Side-chain replacements in an antibody Fv against a ferredoxin-type protein

The target is a 4Fe-4S ferredoxin-type domain-containing protein: MPEETELTYPRVEVDFDLCKGCGLCIVTCPVKCLEISPELNKKSYHPARYKGTGCTGCGLCFYTCPEPGAITVFPKDYKPEE

The starting Fv, with its heavy (H:) and light (L:) chains each numbered sequentially: VH: QVQLQESGPGLVKPSETLSLTCTVSGGFDPKSPYAWGWIRQPPGKGLEWIGSIFSVGITNYNPSLKSRVTISVDTSKNQFSLKMNSMTAADTAVYYCARIEFGLFSSGPLYVSLEVDYWGQGTLVTVSS VL: QSALTQPPSVSGAPGQRVAISCTGSSANSKYKSAFHWYQQLPRTAPKLLIYGNSKRPSGVPDRFSGSQSGTSASLVITGLQPEDEADYFCQSFESKNSYLVFGTGTKVTVL

Here is the predicted structure of the unmutated complex.
């Protein structure tokens, strides 16, 4: 079983291989909690990534992302593994 | 309390452009999760979403109307507007401006929510020669 | 194919229970679309009645309730009153195309 990591909510996650690095989520985020990853994914893009703090759970990054399933926003009331 | 008021012409000739403005009182917050939208209702018929804009400039349009619709916002005037080109008789409807709340929540599953929490009173636009 | 399906009309006597169904399918990645309901009294703008599947805004009586299961939603009115005679529209979000999708509407008649 994978080791559980203590996470804070709200947060945003970006799928490393689905993201094509268009940067729309980064520009759109009101609190600037997303950045370009220095690493290349399997398709040779630099995907966006969560800085690890600051997300408010607003969901605008999800709304604007053109790649289905690339962005997941977990709201404040999210309860993992109930 | 938020109030929305449509303004613009009630009569438009065929092939001309409709131009409507919505004035927002009591809450045009640029950091809020609200979109500002236009919805229409032909007489005796259902509701059709035309399009919406977030204060940060993200727009979405109904694909059946997208080629002839532009929505814009002027935060300095607390207004947003609709322009619709090439009007025909089929476009005769009551036009509502709307505040649309976007949100994500969890209730077991994760949910996306887009609801209209405030409507303007509506303005009838008739397309006739 | 973009409208949610509702029965065109339902009716009931004062005090009775009526239910309105709302059905449609949507592509779902990691989120379900929440359903919302609007009441439109004659010659007035629609008014938000139920949001987030089952939540009532302030001022909406508790005889109005909503629920969601799969790709369907239901609005229930208990203790039907003459002032409940109106058109009712459901609405959801189309995640594939980011649309606000309205139902076809249901006229509630109080007998």
């Amino acid at each position: 079983m994978p080791e559980e990591t203590e996470l804070t909510y709200p947060r945003v996650e970006v799928d490393f291989d689905l993201c094509k690095g268009c940067g729309l989520c980064i520009v759109t985020c009101p609190v600037k909690c997303l950045e370009i990853s220095p690493e290349l994914n399997k398709k040779s893009y630099h995907p966006a990534r969560y800085k690890g703090t600051g997300c408010t759970g607003c969901g605008l990054c999800f709304y604007t992302c053109p790649e289905p399933g690339a962005i997941t926003v977990f709201p404040k009331d999210y309860k993992p593994e109930e | 309390q938020v109030q929305l008021q449509e303004s613009g012409p009630g009569l438009v000739k065929p092939s001309e452009t409709l131009s409507l403005t919505c004035t927002v009182s009591g809450g045009f917050d640029p950091k809020s999760p609200y979109a500002w939208g236009w919805i229409r209702q032909p007489p005796g018929k259902g509701l059709e979403w035309i399009g919406s804009i977030f204060s940060v400039g993200i727009t979405n349009y109904n694909p059946s109307l997208k080629s002839r619709v532009t929505i814009s916002v002027d935060t300095s005037k607390n207004q947003f507007s609709l322009k619709m080109n090439s009007m025909t008789a089929a476009d005769t409807a009551v036009y509502y401006c709307a505040r649309i709340e976007f949100g994500l929540f969890s209730s077991g599953p994760l949910y996306v929510s887009l609801e209209v929490d405030y409507w303007g009173q509506g303005t009838l636009v008739t397309v006739s020669s | 194919q973009s409208a949610l399906t509702q029965p065109p009309s339902v009716s009931g006597a004062p005090g009775q229970r009526v239910a309105i169904s709302c059905t449609g399918s949507s592509a779902n990645s990691k989120y379900k679309s929440a359903f919302h309901w609007y009441q439109q009294l004659p010659r007035t703008a629609p008014k938000l009645l139920i949001y987030g599947n089952s939540k009532r805004p302030s001022g909406v009586p508790d005889r109005f309730s909503g629920s969601q299961s799969g790709t369907s939603a239901s609005l229930v009115i208990t203790g039907l009153q003459p002032e409940d005679e109106a058109d009712y529209f459901c609405q959801s979000f189309e995640s594939k195309n980011s649309y606000l999708v309205f139902g076809t509407g249901t006229k509630v008649t109080v007998l």

All structures and binding effects described here are computed predictions, not laboratory measurements.

Round 1. H:F102I replaces a CDR-H3 phenylalanine that rests on G59, L60 and Y63 of the target, whose residues carry no prefix. The replacement is predicted to be beneficial and becomes the baseline. The isoleucine keeps only Y63, but the H:G103 backbone now hydrogen-bonds to that tyrosine, H:F54 reaches T64 and H:V56 reaches T28, while H:I58 and H:N60 let go of Y63. The smaller side chain probably lets the loops settle differently around it.

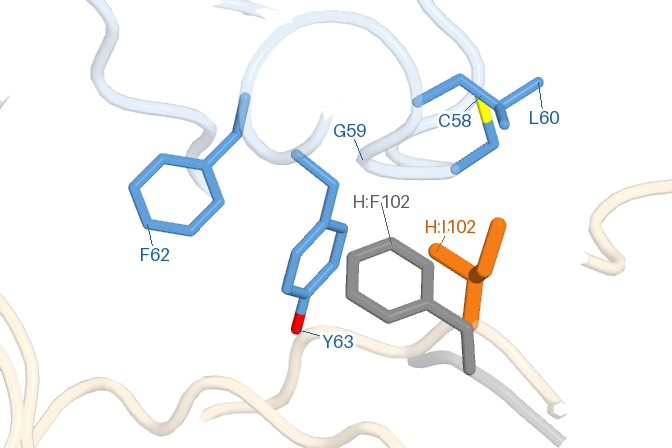
H:F102I beside G59, L60 and Y63, with the old side chain gray, the new one orange and target residues blue. Throughout, dashed lines are the polar contacts of just the one model drawn; the text counts only contacts that most of the models share.

Round 2. H:F54S removes a CDR-H2 ring lying against L60, Y63 and T64, and H:L104F enlarges a CDR-H3 residue touching G59 and V73. Computed binding goes up, and both are kept. The serine has no stable contact, whereas H:F104 adds F62 and P75. CDR-H1 moves onto P30, C58 and Y63, as CDR-H3 gives up some Y63 contacts. Better filling of a hydrophobic patch and less crowding near Y63 could both contribute.

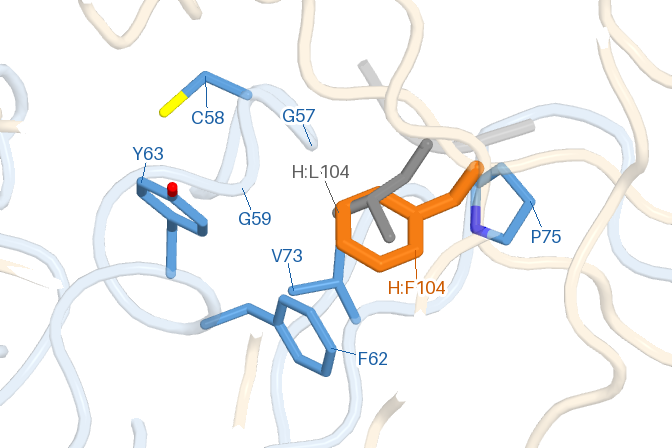
H:L104F with G59, F62, V73 and P75.

Round 3. L:K30G removes a CDR-L1 side chain that only grazes T72. The change is predicted to be neutral, so the baseline stands. Glycine makes no lasting contact, and L:S98 picks up packing and a hydrogen bond at Y63. The lysine seems to contribute little in this pose.

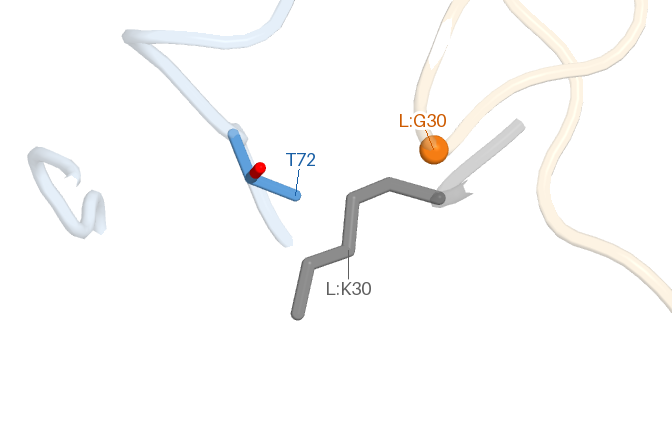
L:K30G next to T72.

Round 4. H:P30S alters a proline at the fringe of target P30 and L60, while H:N60Q lengthens an amide resting on Y63. Computed binding hardly moves, and neither is retained. The serine stays peripheral, and the glutamine adds a hydrogen bond to the Y63 backbone, which may only repay the cost of shedding water.

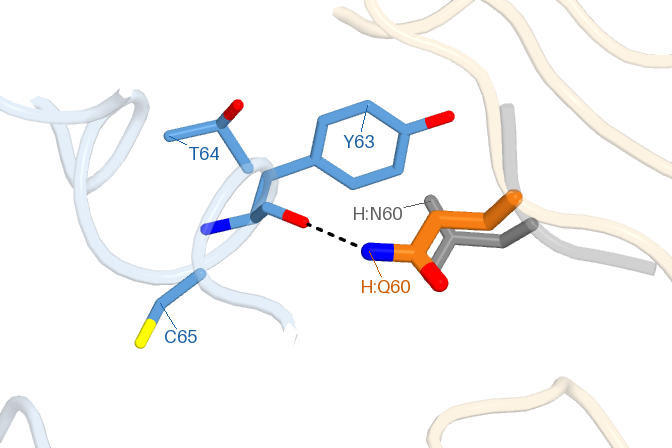
H:N60Q with Y63, T64 and C65.

Round 5. H:P33L changes the proline against C58, and H:L114R the leucine against Y63. The result is a large predicted loss, and the pair is dropped. H:L33 still meets C58, but the arginine merely skims F62 and Y63. Contacts with Y63 shift from H:A35 and H:S52 toward other CDR-H2 residues, and H:I102 leaves G59. A charge beside aromatic rings, a less rigid CDR-H1, or both may be responsible.

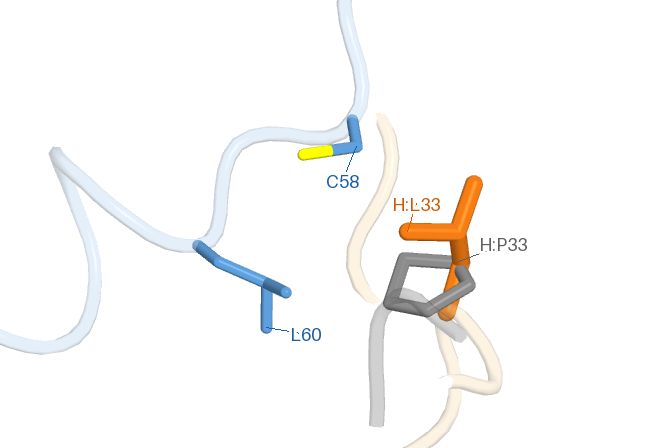
H:P33L near C58 and L60.

Round 6. H:S52R replaces a serine that touches and hydrogen-bonds to Y63. Alongside it, L:Y31P replaces a tyrosine that lies on F62 and T72 and bonds to the V73 backbone. The variant is far inferior by the score and is discarded. It cannot be placed reliably on the target, so its contacts are unknown. Arginine may be too large for the serine's space, and proline offers neither an aromatic ring nor a hydroxyl.

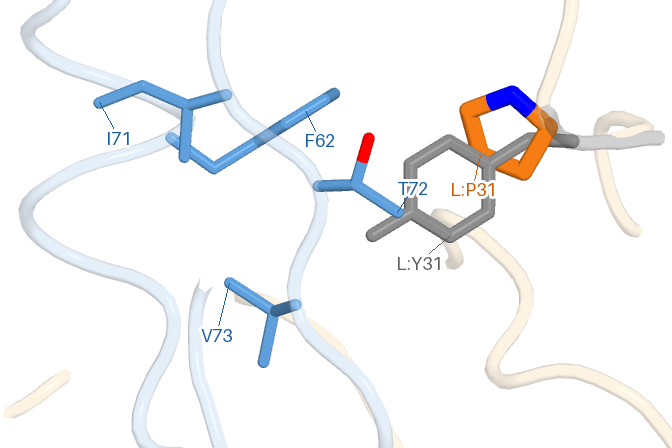
L:Y31P laid onto the earlier design's pose, with F62, T72 and V73.

Round 7. H:V56Y enlarges the residue on T28, and H:F104V shrinks the one spanning G59, F62, V73 and P75. Together they are predicted to destabilize the complex severely, and neither is kept. The tyrosine holds T28, but H:V104 loses G59 and F62, and packing by H:P33 and H:S52 also lapses. An underfilled patch is the likelier cause, although the tyrosine may share the blame.

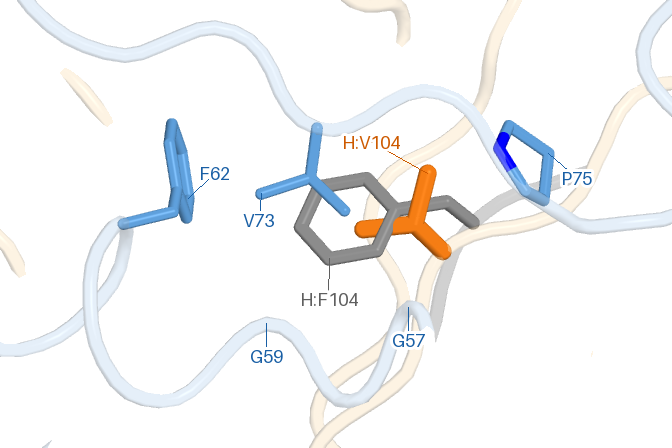
H:F104V with G59, F62, V73 and P75.

Round 8. H:F105K puts lysine in place of a CDR-H3 ring that brushes P75 and D77. Computed binding goes down, so phenylalanine stays. The lysine is just as marginal and forms no salt bridge with D77, while L:K30 gains a hydrogen bond to the G69 backbone. These contacts do not explain the loss.

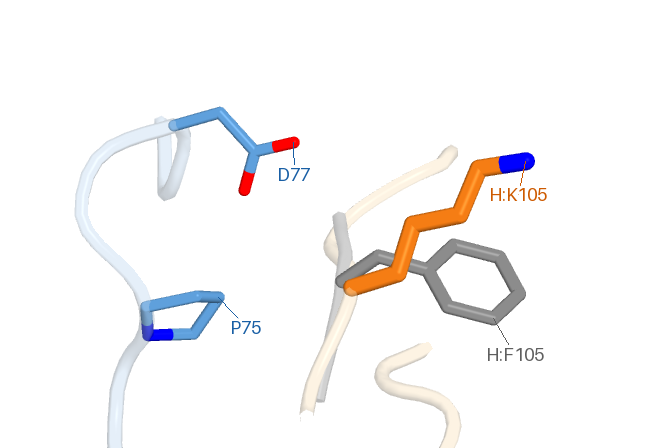
H:F105K beside P75 and D77.

Round 9. H:Y34F takes the hydroxyl off a CDR-H1 residue in glancing contact with L60. The variant is level with the baseline by the score and is not adopted. The contact remains faint, suggesting that the hydroxyl matters little to the interface.

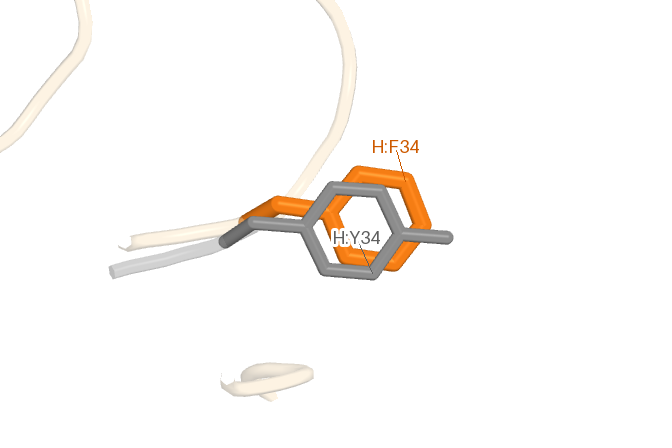
H:Y34F, with no target residue close enough to draw.

Round 10. H:N60K replaces the CDR-H2 asparagine that leans on Y63. This brings a predicted gain and sets a new baseline. The lysine lies along Y63 and T64 and hydrogen-bonds to the backbones of Y63 and C65, though H:S52 loses its packing on Y63. Carbonyls exposed at the end of a helix suit a positive charge, which may be the advantage over asparagine and the glutamine of round 4.

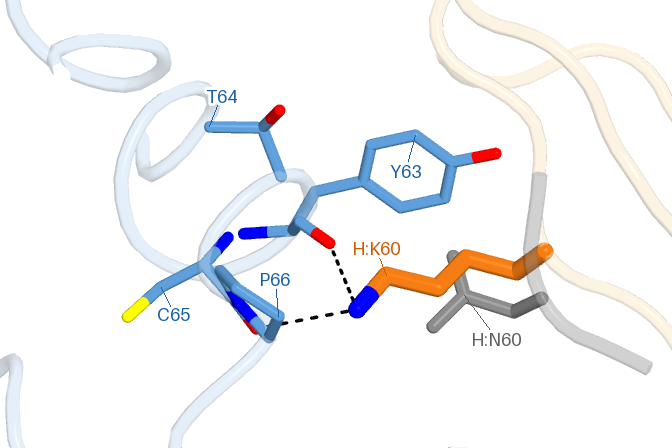
H:N60K with Y63, T64, C65 and P66.

Round 11. In CDR-H3, H:L110I changes the leucine on F74, P75 and Y78, and H:V112P the valine on F62. The pair is predicted to be deleterious and is set aside. Those contacts all survive, H:I110 adds T72 and L:Y31 adds G69, so lost packing is not the evident cause. Proline or the β-branched isoleucine may strain the loop.

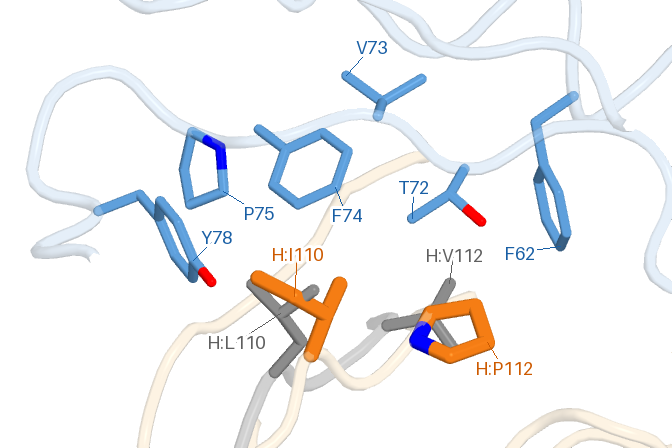
H:L110I and H:V112P against F62, T72, F74, P75 and Y78.

Round 12. H:S54Y puts a ring where the serine, in the current baseline, sits against Y63. Computed binding falls sharply, and serine remains. The tyrosine reaches L60 as well as Y63, but H:K31 comes off target P30. That contact first appears when H:F54 is removed in round 2, so a bulky residue here plausibly holds CDR-H1 away.

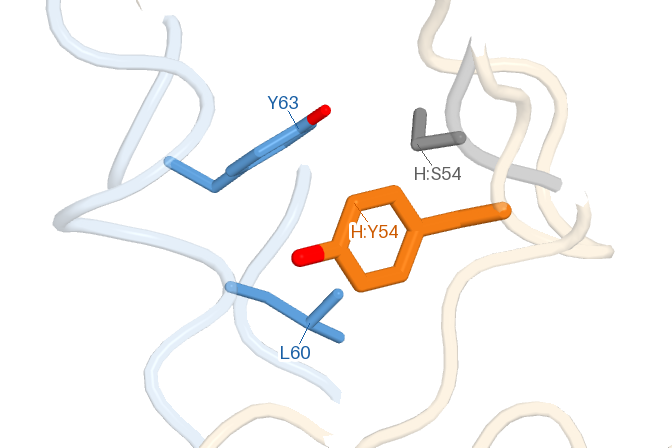
H:S54Y with L60 and Y63.

Round 13. H:L114M exchanges a leucine that now only skirts F62. There is no clear predicted gain or loss, and the baseline is unchanged. Methionine lightly touches Y63 instead, so a hydrophobic residue of similar size appears to be tolerated.

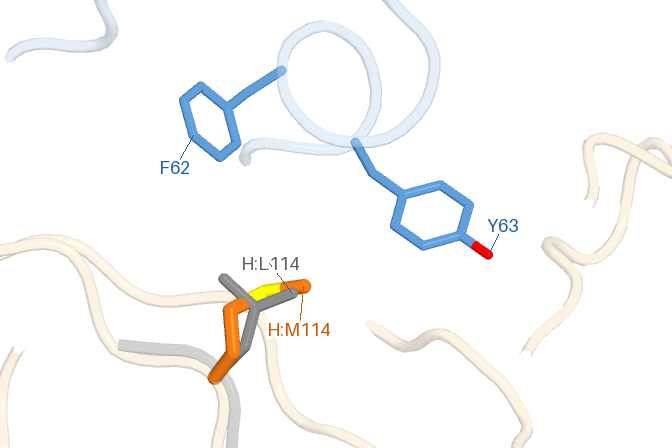
H:L114M near F62 and Y63.

Round 14. H:S55Y enlarges a CDR-H2 serine with no consistent target contact. The replacement is predicted to be neutral and is not carried forward. The tyrosine finds no partner either, although H:V56 regains T28. This side chain probably points away from the interface.

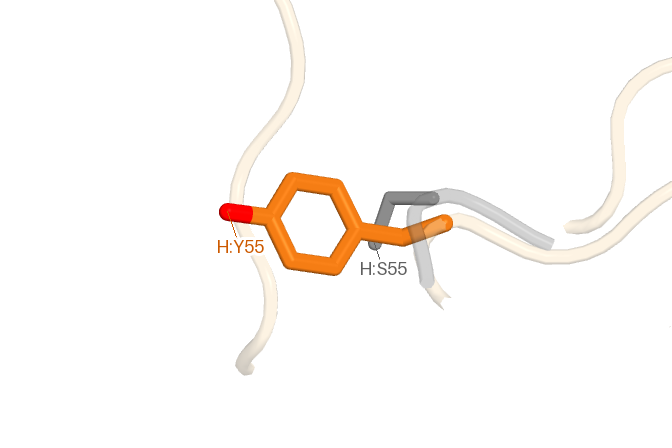
H:S55Y, with no target residue within drawing range.

Round 15. H:T59A trims a threonine at the edge of Y63. Computed binding holds steady, and threonine stays. Alanine is equally peripheral, which suggests that the threonine's hydroxyl and methyl do little here.

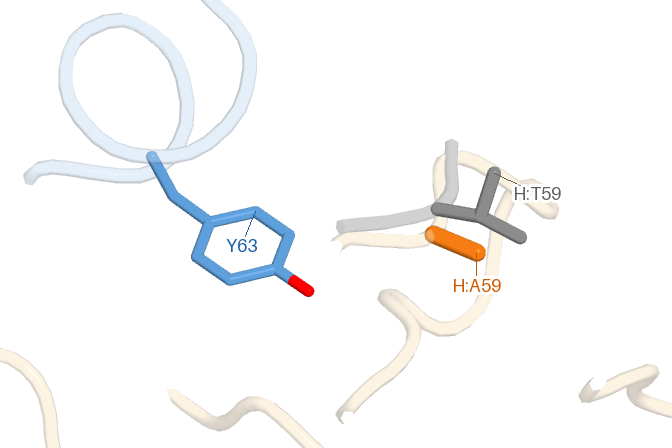
H:T59A beside Y63.

Round 16. H:I53V shortens a residue whose backbone hydrogen-bonds to Y63. It is predicted neither to stabilize nor to destabilize the complex, so isoleucine is retained. Valine makes the same bond, presumably because a main-chain interaction does not need the missing methyl.

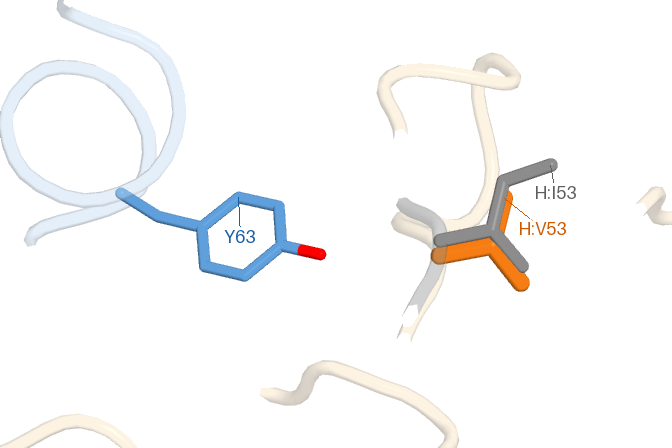
H:I53V with Y63.

The best design is the baseline from round 10, which carries H:F54S, H:N60K, H:F102I and H:L104F. It is far superior to the start by the score, and its interface is predicted with confidence.

Its sequence: VH: QVQLQESGPGLVKPSETLSLTCTVSGGFDPKSPYAWGWIRQPPGKGLEWIGSISSVGITKYNPSLKSRVTISVDTSKNQFSLKMNSMTAADTAVYYCARIEIGFFSSGPLYVSLEVDYWGQGTLVTVSS VL: QSALTQPPSVSGAPGQRVAISCTGSSANSKYKSAFHWYQQLPRTAPKLLIYGNSKRPSGVPDRFSGSQSGTSASLVITGLQPEDEADYFCQSFESKNSYLVFGTGTKVTVL

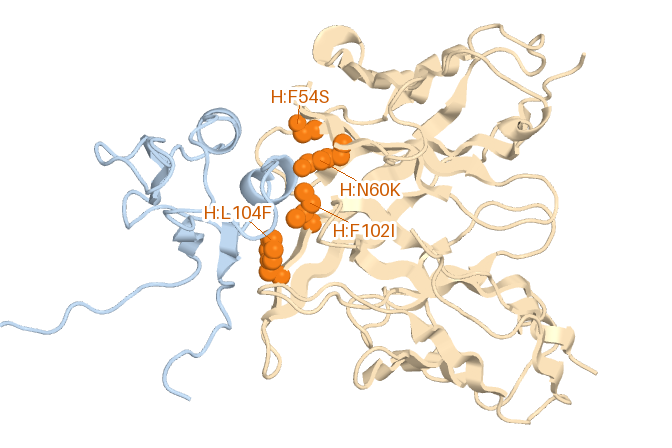
The final complex, with the target pale blue, the binder pale orange and side chains that differ from the start as orange spheres.

The predictions favor a binder that surrounds Y63 with compact side chains: H:A35, H:S52, H:S54 and H:I102, with hydrogen bonds from H:S52 and the H:I53 backbone. Beside them, they prefer a long, positively charged donor, H:K60, for the backbone of Y63 and C65. Aromatic bulk suits the patch around F62 and V73, where H:F104 and L:Y31 sit, although neither position is tested alone. Aliphatic H:V112 and H:L110 extend that cover from F62 to F74, P75 and Y78. At the rim, H:K31 and H:P33 meet P30 and C58, H:S106 bonds to D77, and L:K30 forms a salt bridge with D15.

The clearest things to avoid are a large ring in place of H:S54 and lysine in place of H:F105. Paired replacements also argue, less directly, against arginine close to Y63, a small residue in place of H:F104, and prolines at L:Y31 or H:V112. Most peripheral changes leave predicted binding where it is, and an added contact does not by itself bring a predicted gain.